# Substitutions in a minibinder against CheW

A lysine on one strand of the bacterial chemotaxis protein CheW offers a binder both a charged tip and a long, greasy stem. Around it lies a site made of strands, loops and a little helix, addressed here by an 83-residue helical minibinder. All structures and binding effects below are computed rather than measured, and may be mistaken.

Target sequence: MTNHNPPDNRPKPGKYLTFMLGSEHYSLPILKVREIMRLCPITPVPRMPVYIQGVINLRGKIVPVLDLRARFRLPEFTDRDRVCIIVVQLDSADGKANLMGMIVDIVEEVSQFTQAEIEPTPDFGGLIDTRYITGMTNTKGTVKTLLDLDKLLTMDGDIDLQQVFREAA

Starting binder: DDEDDEEEFKSILEFLEGFILDGDEDAFEELLKRIEKVENREILRDLFNIVVIYLQFDPDPSEEEKKKVPKIIKKLYKLIKNR

Folding the sequences together gives this model.
Amino acid sequence: MTNHNPPDNRPKPGKYLTFMLGSEHYSLPILKVREIMRLCPITPVPRMPVYIQGVINLRGKIVPVLDLRARFRLPEFTDRDRVCIIVVQLDSADGKANLMGMIVDIVEEVSQFTQAEIEPTPDFGGLIDTRYITGMTNTKGTVKTLLDLDKLLTMDGDIDLQQVFREAA
Amino acid sequence: DDEDDEEEFKSILEFLEGFILDGDEDAFEELLKRIEKVENREILRDLFNIVVIYLQFDPDPSEEEKKKVPKIIKKLYKLIKNR
């Protein structure tokens, strides 16, 4: 007899902030959000992946800012007047809090997702990189991709970017 | 002290979560009690931002949220000004 109750790693039901990159919808847990701000000057950091736009100084903390379109290799967005930075709190293995800014096209709204509405990431047969996706939901006629925020700063074979920015602070 | 502040913040977020996810009245009451005791202005500012963003972007708040979320915001605003 095998154990039929494996750990459930699906995202928790709850309240999520939905935002857009182009015509695609993404969501993250609302309680991870720390600030939403208009695009502002970003200090470049040399020798970083292209999706790292640089850093900002948020009340004395050095916060890396990611361009999510570049991170996900999406087409460029042409209307930058509405572009925002969402600052989120990351979970760290060493227990220290980290912040990360993400450039997004449009912040949309808070939605509530039930457990039944949240589905595990589909198996695309290896055609799509799903490492930064914790699940998906189809609510109100739109599919929303639930992001794994902690995976956005890490890449296979790359420097631990969370560690680099934590130490610079 | 920074570890104490971080633990306090996380604890307060758990009560906020209980209220906004489940409508937990006991969590709401404990949230109000706990934020009153917060001395660290940065924690109060982070909590204020979270709740304001939540209210700003929630298109269909429950009747309890319409009534109680503004109370949370007002209390946090007053505390931030007084610290």

That lysine, the target's Lys15, forms salt bridges with binder Asp58 and Glu65 and a hydrogen bond with binder Tyr54. The binder's first helix covers target Leu31, while its third runs from target Arg59 past Arg34 and Ile36 to Val110. Each variant is compared with the baseline, the best design so far.

## E17M

Predicted affinity falls sharply. In the baseline, Glu17 of the binder's first helix rests against target Leu31. Methionine might seem a natural partner for leucine, but the variant cannot be placed reliably on CheW, leaving no new contacts to explain the loss.

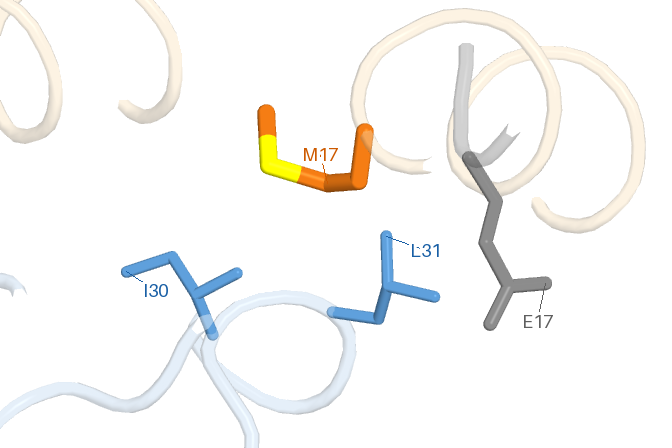
E17M beside target Ile30 and Leu31, with the old side chain gray, the new one orange and target residues blue. These views use one predicted model apiece and draw its polar contacts as dashes; the text goes by what most predictions agree on, which may be fewer bonds.

## F9Y

The modelled interface deteriorates. Binder Phe9, in the first helix, lies against target Arg34, and tyrosine keeps that contact while adding a hydrogen bond. However, binder Leu16, Ile50 and Ile53 lose touch with target Leu31, Arg34 and Val33, respectively. The new bond may come at the cost of fit elsewhere.

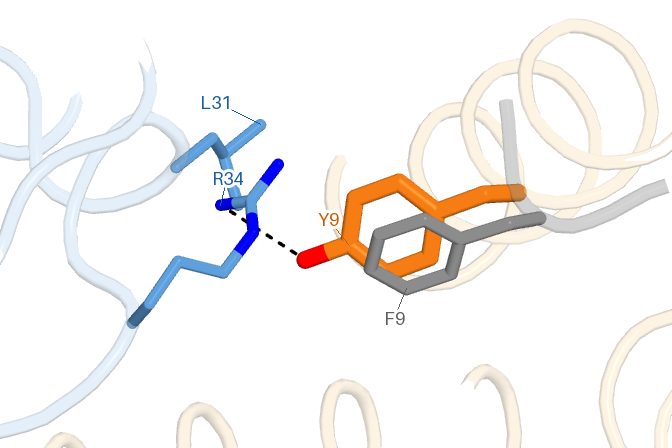
F9Y with target Leu31 and Arg34.

## F57M and D58Q

Predicted affinity is much lower with this pair. Binder Phe57, ending the third helix, nestles among target Leu17, Ile36, Val107 and Glu109 and makes a backbone hydrogen bond to Val110. The substitutions remove both its ring and the neighboring Asp58 salt bridge to target Lys15. No dependable binding arrangement emerges, and either change could be responsible.

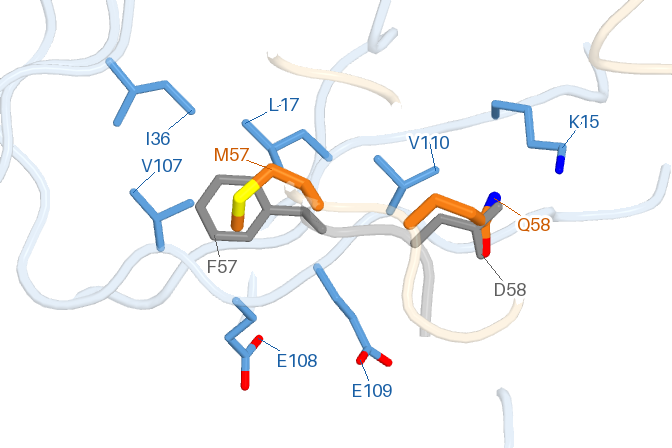
F57M and D58Q with target Lys15, Leu17, Ile36 and Val107 through Val110.

## L16W

Tryptophan brings a steep fall in predicted affinity. Leu16, in the binder's first helix, meets target Leu31, whereas the variant has no convincing placement. The double ring is plausibly too bulky for this leucine-to-leucine contact.

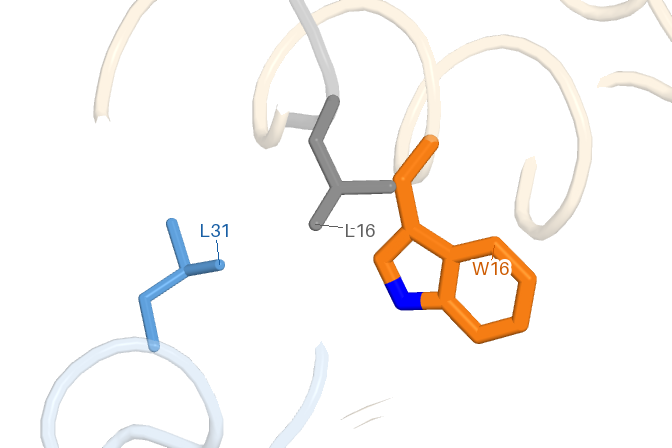
L16W next to target Leu31.

## F57Y

Predicted affinity rises, and this variant replaces the starting design as the baseline. Binder Tyr57 retains the contacts with target Leu17, Ile36, Val107 and Glu109, along with the backbone bond to Val110. A hydroxyl may suit a hydrophobic patch with a polar rim, though no new contact accounts for the gain.

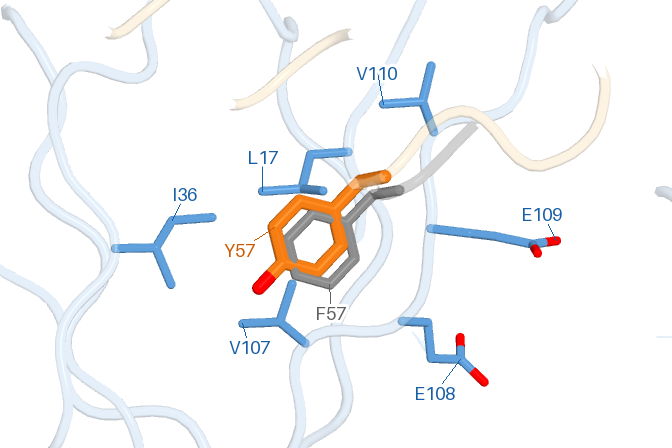
F57Y among target Leu17, Ile36 and Val107 through Val110.

## I53E

The modelled interface deteriorates severely. Binder Ile53, in the third helix, sits against target Val33, Glu35 and Ile36; with glutamate, the binder's position becomes uncertain. Placing a negative charge between hydrophobic residues and beside another acid is probably costly.

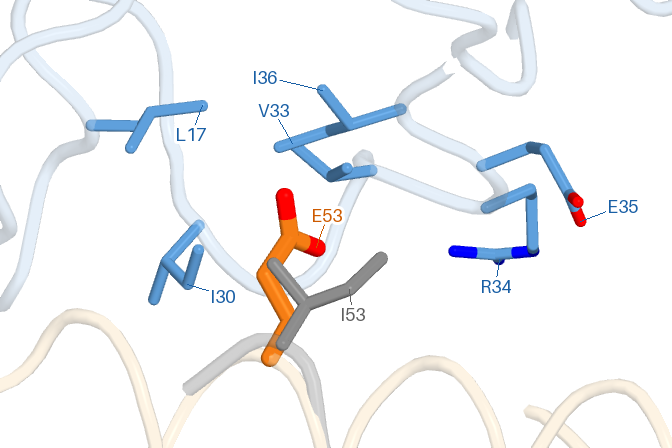
I53E superimposed on the baseline pose, near target Val33, Arg34, Glu35 and Ile36.

## D22N and R45Y

Together these give higher predicted affinity, and both join the baseline. Binder Arg45, in the third helix, holds a positive charge close to target Arg59. Tyrosine preserves the contact without the likely repulsion. Binder position 22 makes no lasting target contact as either residue, while binder Ile20 gains one with target Lys15. Charge relief is a reasonable explanation, but neither substitution is tested alone.

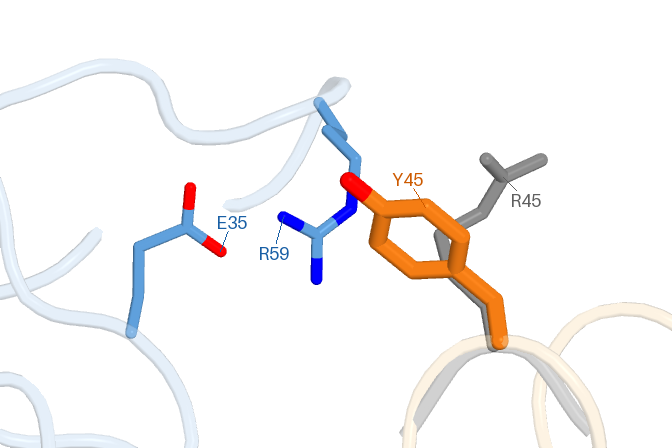
R45Y with target Glu35 and Arg59.

## E7R

Predicted affinity falls a long way. Neither glutamate nor arginine at binder position 7 steadily touches CheW, yet the binder shifts and its Ile20 leaves target Lys15. The charge reversal may act indirectly; local contacts do not explain it.

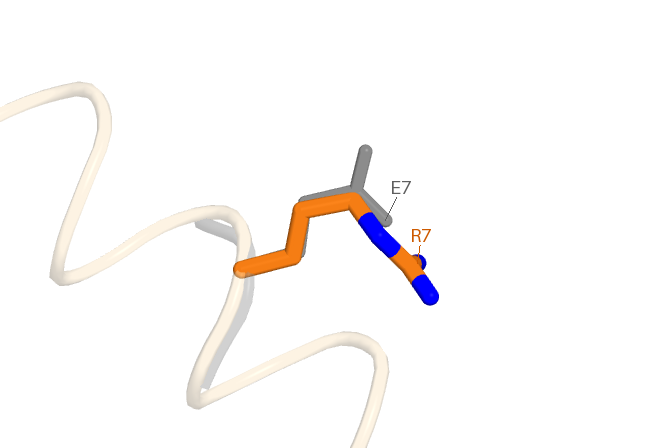
E7R with the old binder superimposed on the new pose and no target residue near enough to draw.

## Y57W

Predicted affinity is lower, so the binder keeps Tyr57. Tryptophan still reaches target Leu17, Ile36 and Val107 and keeps the backbone bond to Val110, but trades Glu109 for Glu108. Binder Ile20 moves from target Lys15 to Leu31, and binder Asp58 picks up target Val110. The larger ring seems to fit only with some rearrangement.

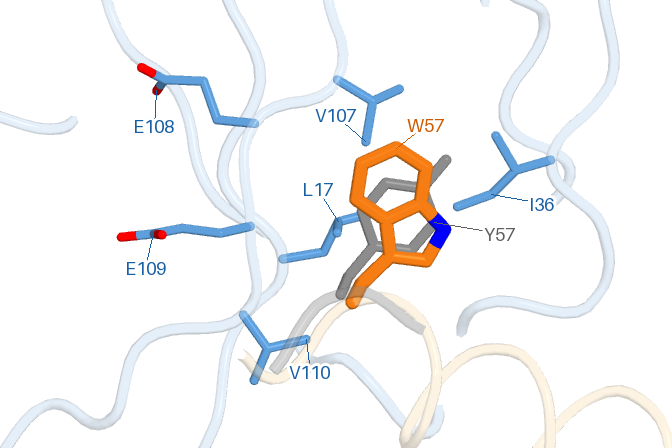
Y57W among target Leu17, Ile36 and Val107 through Val110.

## Y45W and Y57K

With both substitutions, the modelled interface deteriorates greatly. In the baseline, binder Tyr45 leans on target Arg59 and binder Tyr57 covers the patch around target Leu17. The variant finds no reliable seat. Lysine is probably a poor match for that hydrophobic patch, although the tryptophan could contribute too.

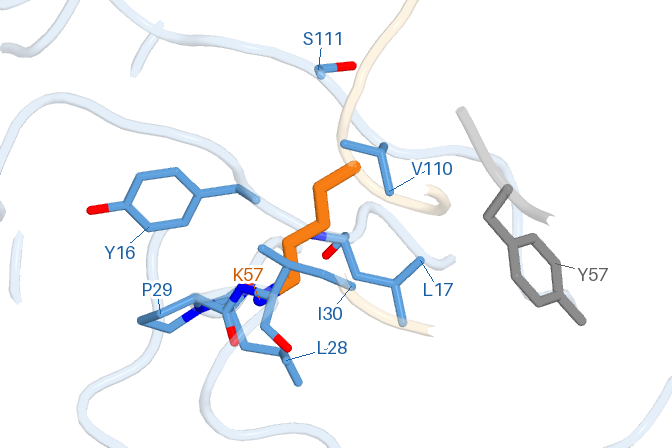
Y57K superimposed on the baseline pose, near target Leu17, Leu28, Ile30 and Val110.

## D46Y

A large fall in predicted affinity follows. Binder Asp46, in the third helix, touches target Arg34 and forms a salt bridge with Arg59. Tyrosine keeps only the Arg34 contact, and binder Leu16, Ile50 and Ile53 also lose contacts. The lost charge pairing is a likely cause, suggesting that this basic corner of CheW favors an acid here.

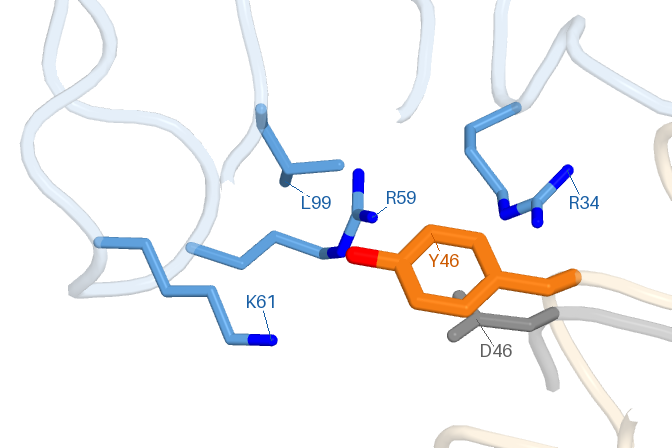
D46Y with target Arg34, Arg59, Lys61 and Leu99.

## E17I and L21V

Predicted affinity is far lower. In the baseline's first helix, Glu17 meets target Leu31, and Leu21 meets target Gly14 and Lys15. Neither replacement maintains a target contact, and the binder docks differently. Both new side chains branch close to the backbone, which may cost reach or helix stability, but their effects cannot be separated.

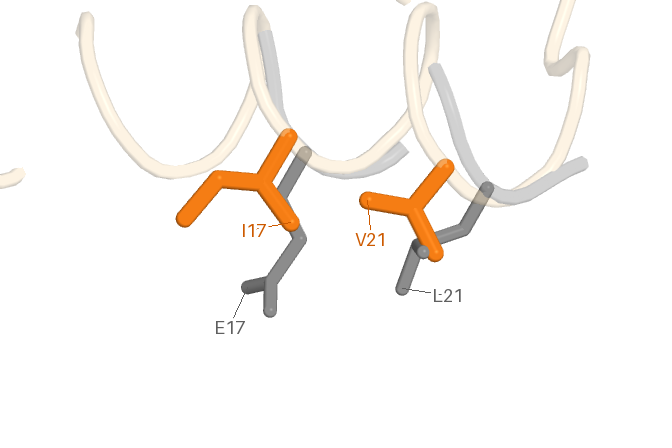
E17I and L21V with the old binder superimposed on the new pose and no target residue near enough to draw.

## Y57R

Predicted affinity falls steeply. Arginine replaces the binder ring that covers target Leu17, Ile36 and Val107, and no trustworthy complex results. As a lone substitution, it strengthens the inference that this patch prefers an aromatic ring to a flexible positive side chain, despite target Glu109 nearby.

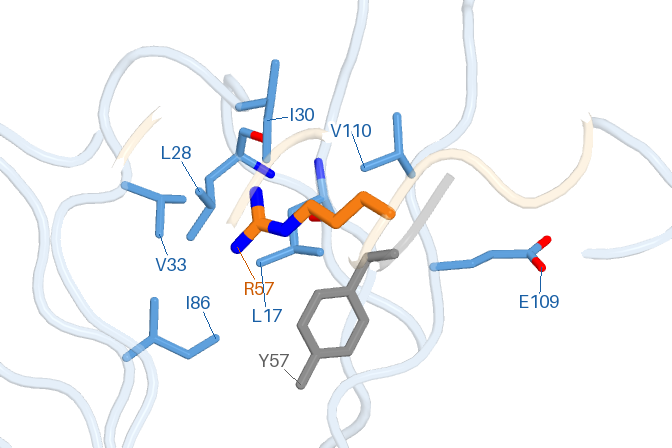
Y57R superimposed on the baseline pose, near target Leu17, Ile30, Glu109 and Val110.

## L16Y

The modelled interface deteriorates markedly. Tyrosine loses the contact that binder Leu16 makes with target Leu31, and binder Ile53 parts from target Val33. Taken with L16W, this suggests that large rings fit poorly at this position.

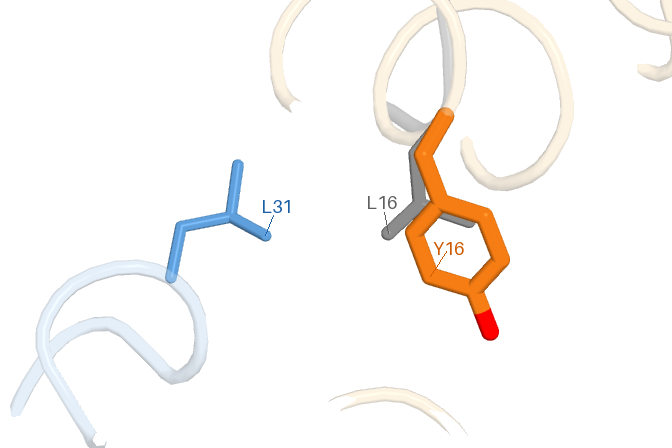
L16Y next to target Leu31.

## P59F

This variant has much lower predicted affinity. Binder Pro59, in the loop after the third helix, touches target Glu109, as does phenylalanine. Binder Leu21 gains target Gln112, while binder Ile50 loses target Arg34. These exchanges hardly explain so large a change; proline may help by restraining the loop.

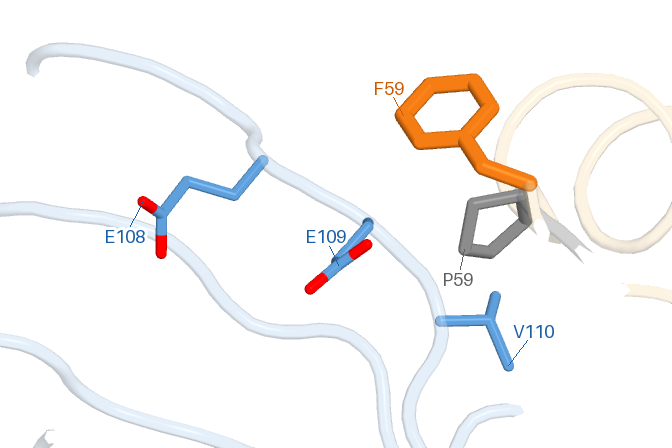
P59F with target Glu108, Glu109 and Val110.

## I50L

The modelled interface improves, and the substitution is kept. In the binder's third helix, Ile50 touches target Arg34, whereas leucine reaches target Ile30 and Leu31. Binder Tyr54 gives up its own contact with Ile30. Moving the side-chain branch outward appears to give position 50 better hydrophobic partners at the same size.

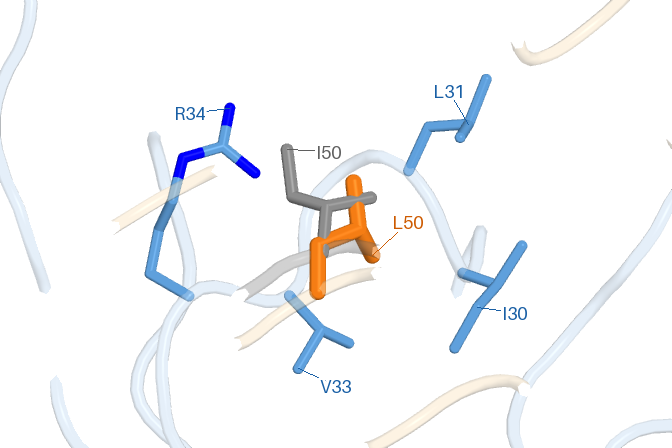
I50L with target Ile30, Leu31, Val33 and Arg34.

## The design with D22N, R45Y, I50L and F57Y

The best design overall carries these four substitutions. Its predicted affinity is far higher than that of the starting binder, and its interface is modelled with confidence.

Final binder: DDEDDEEEFKSILEFLEGFILNGDEDAFEELLKRIEKVENREILYDLFNLVVIYLQYDPDPSEEEKKKVPKIIKKLYKLIKNR

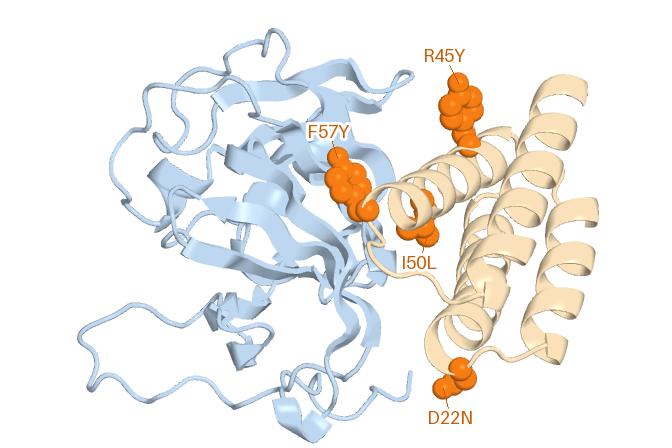
The whole final complex, with CheW pale blue, the binder pale orange and the substituted side chains as orange spheres.

## What CheW asks of a binder

The predictions favor a hydrophobic center on the binder's third helix: Leu50 against target Ile30 and Leu31, Ile53 against target Val33 and Ile36, and an aromatic ring at position 57 over target Leu17, Ile36 and Val107. Tyrosine does best there, ahead of phenylalanine and tryptophan, and all three keep the backbone bond to target Val110. On the first helix, the models favor retaining Phe9, Leu16, Glu17 and Leu21, and in the loop, Pro59.

Around that center, they favor complementary charge. In the final model, target Arg59 pairs with binder Glu42 and Asp46 and lies against neutral Tyr45, while target Lys15 is held by binder Tyr54 and Glu65.

The predictions argue against an acid at binder position 53, a positive charge at 57 or 7, and bulky rings at 16, 46 or 59. An extra hydrogen bond or a greasier side chain does not by itself raise predicted affinity, so each change is best judged by its effect across the whole interface.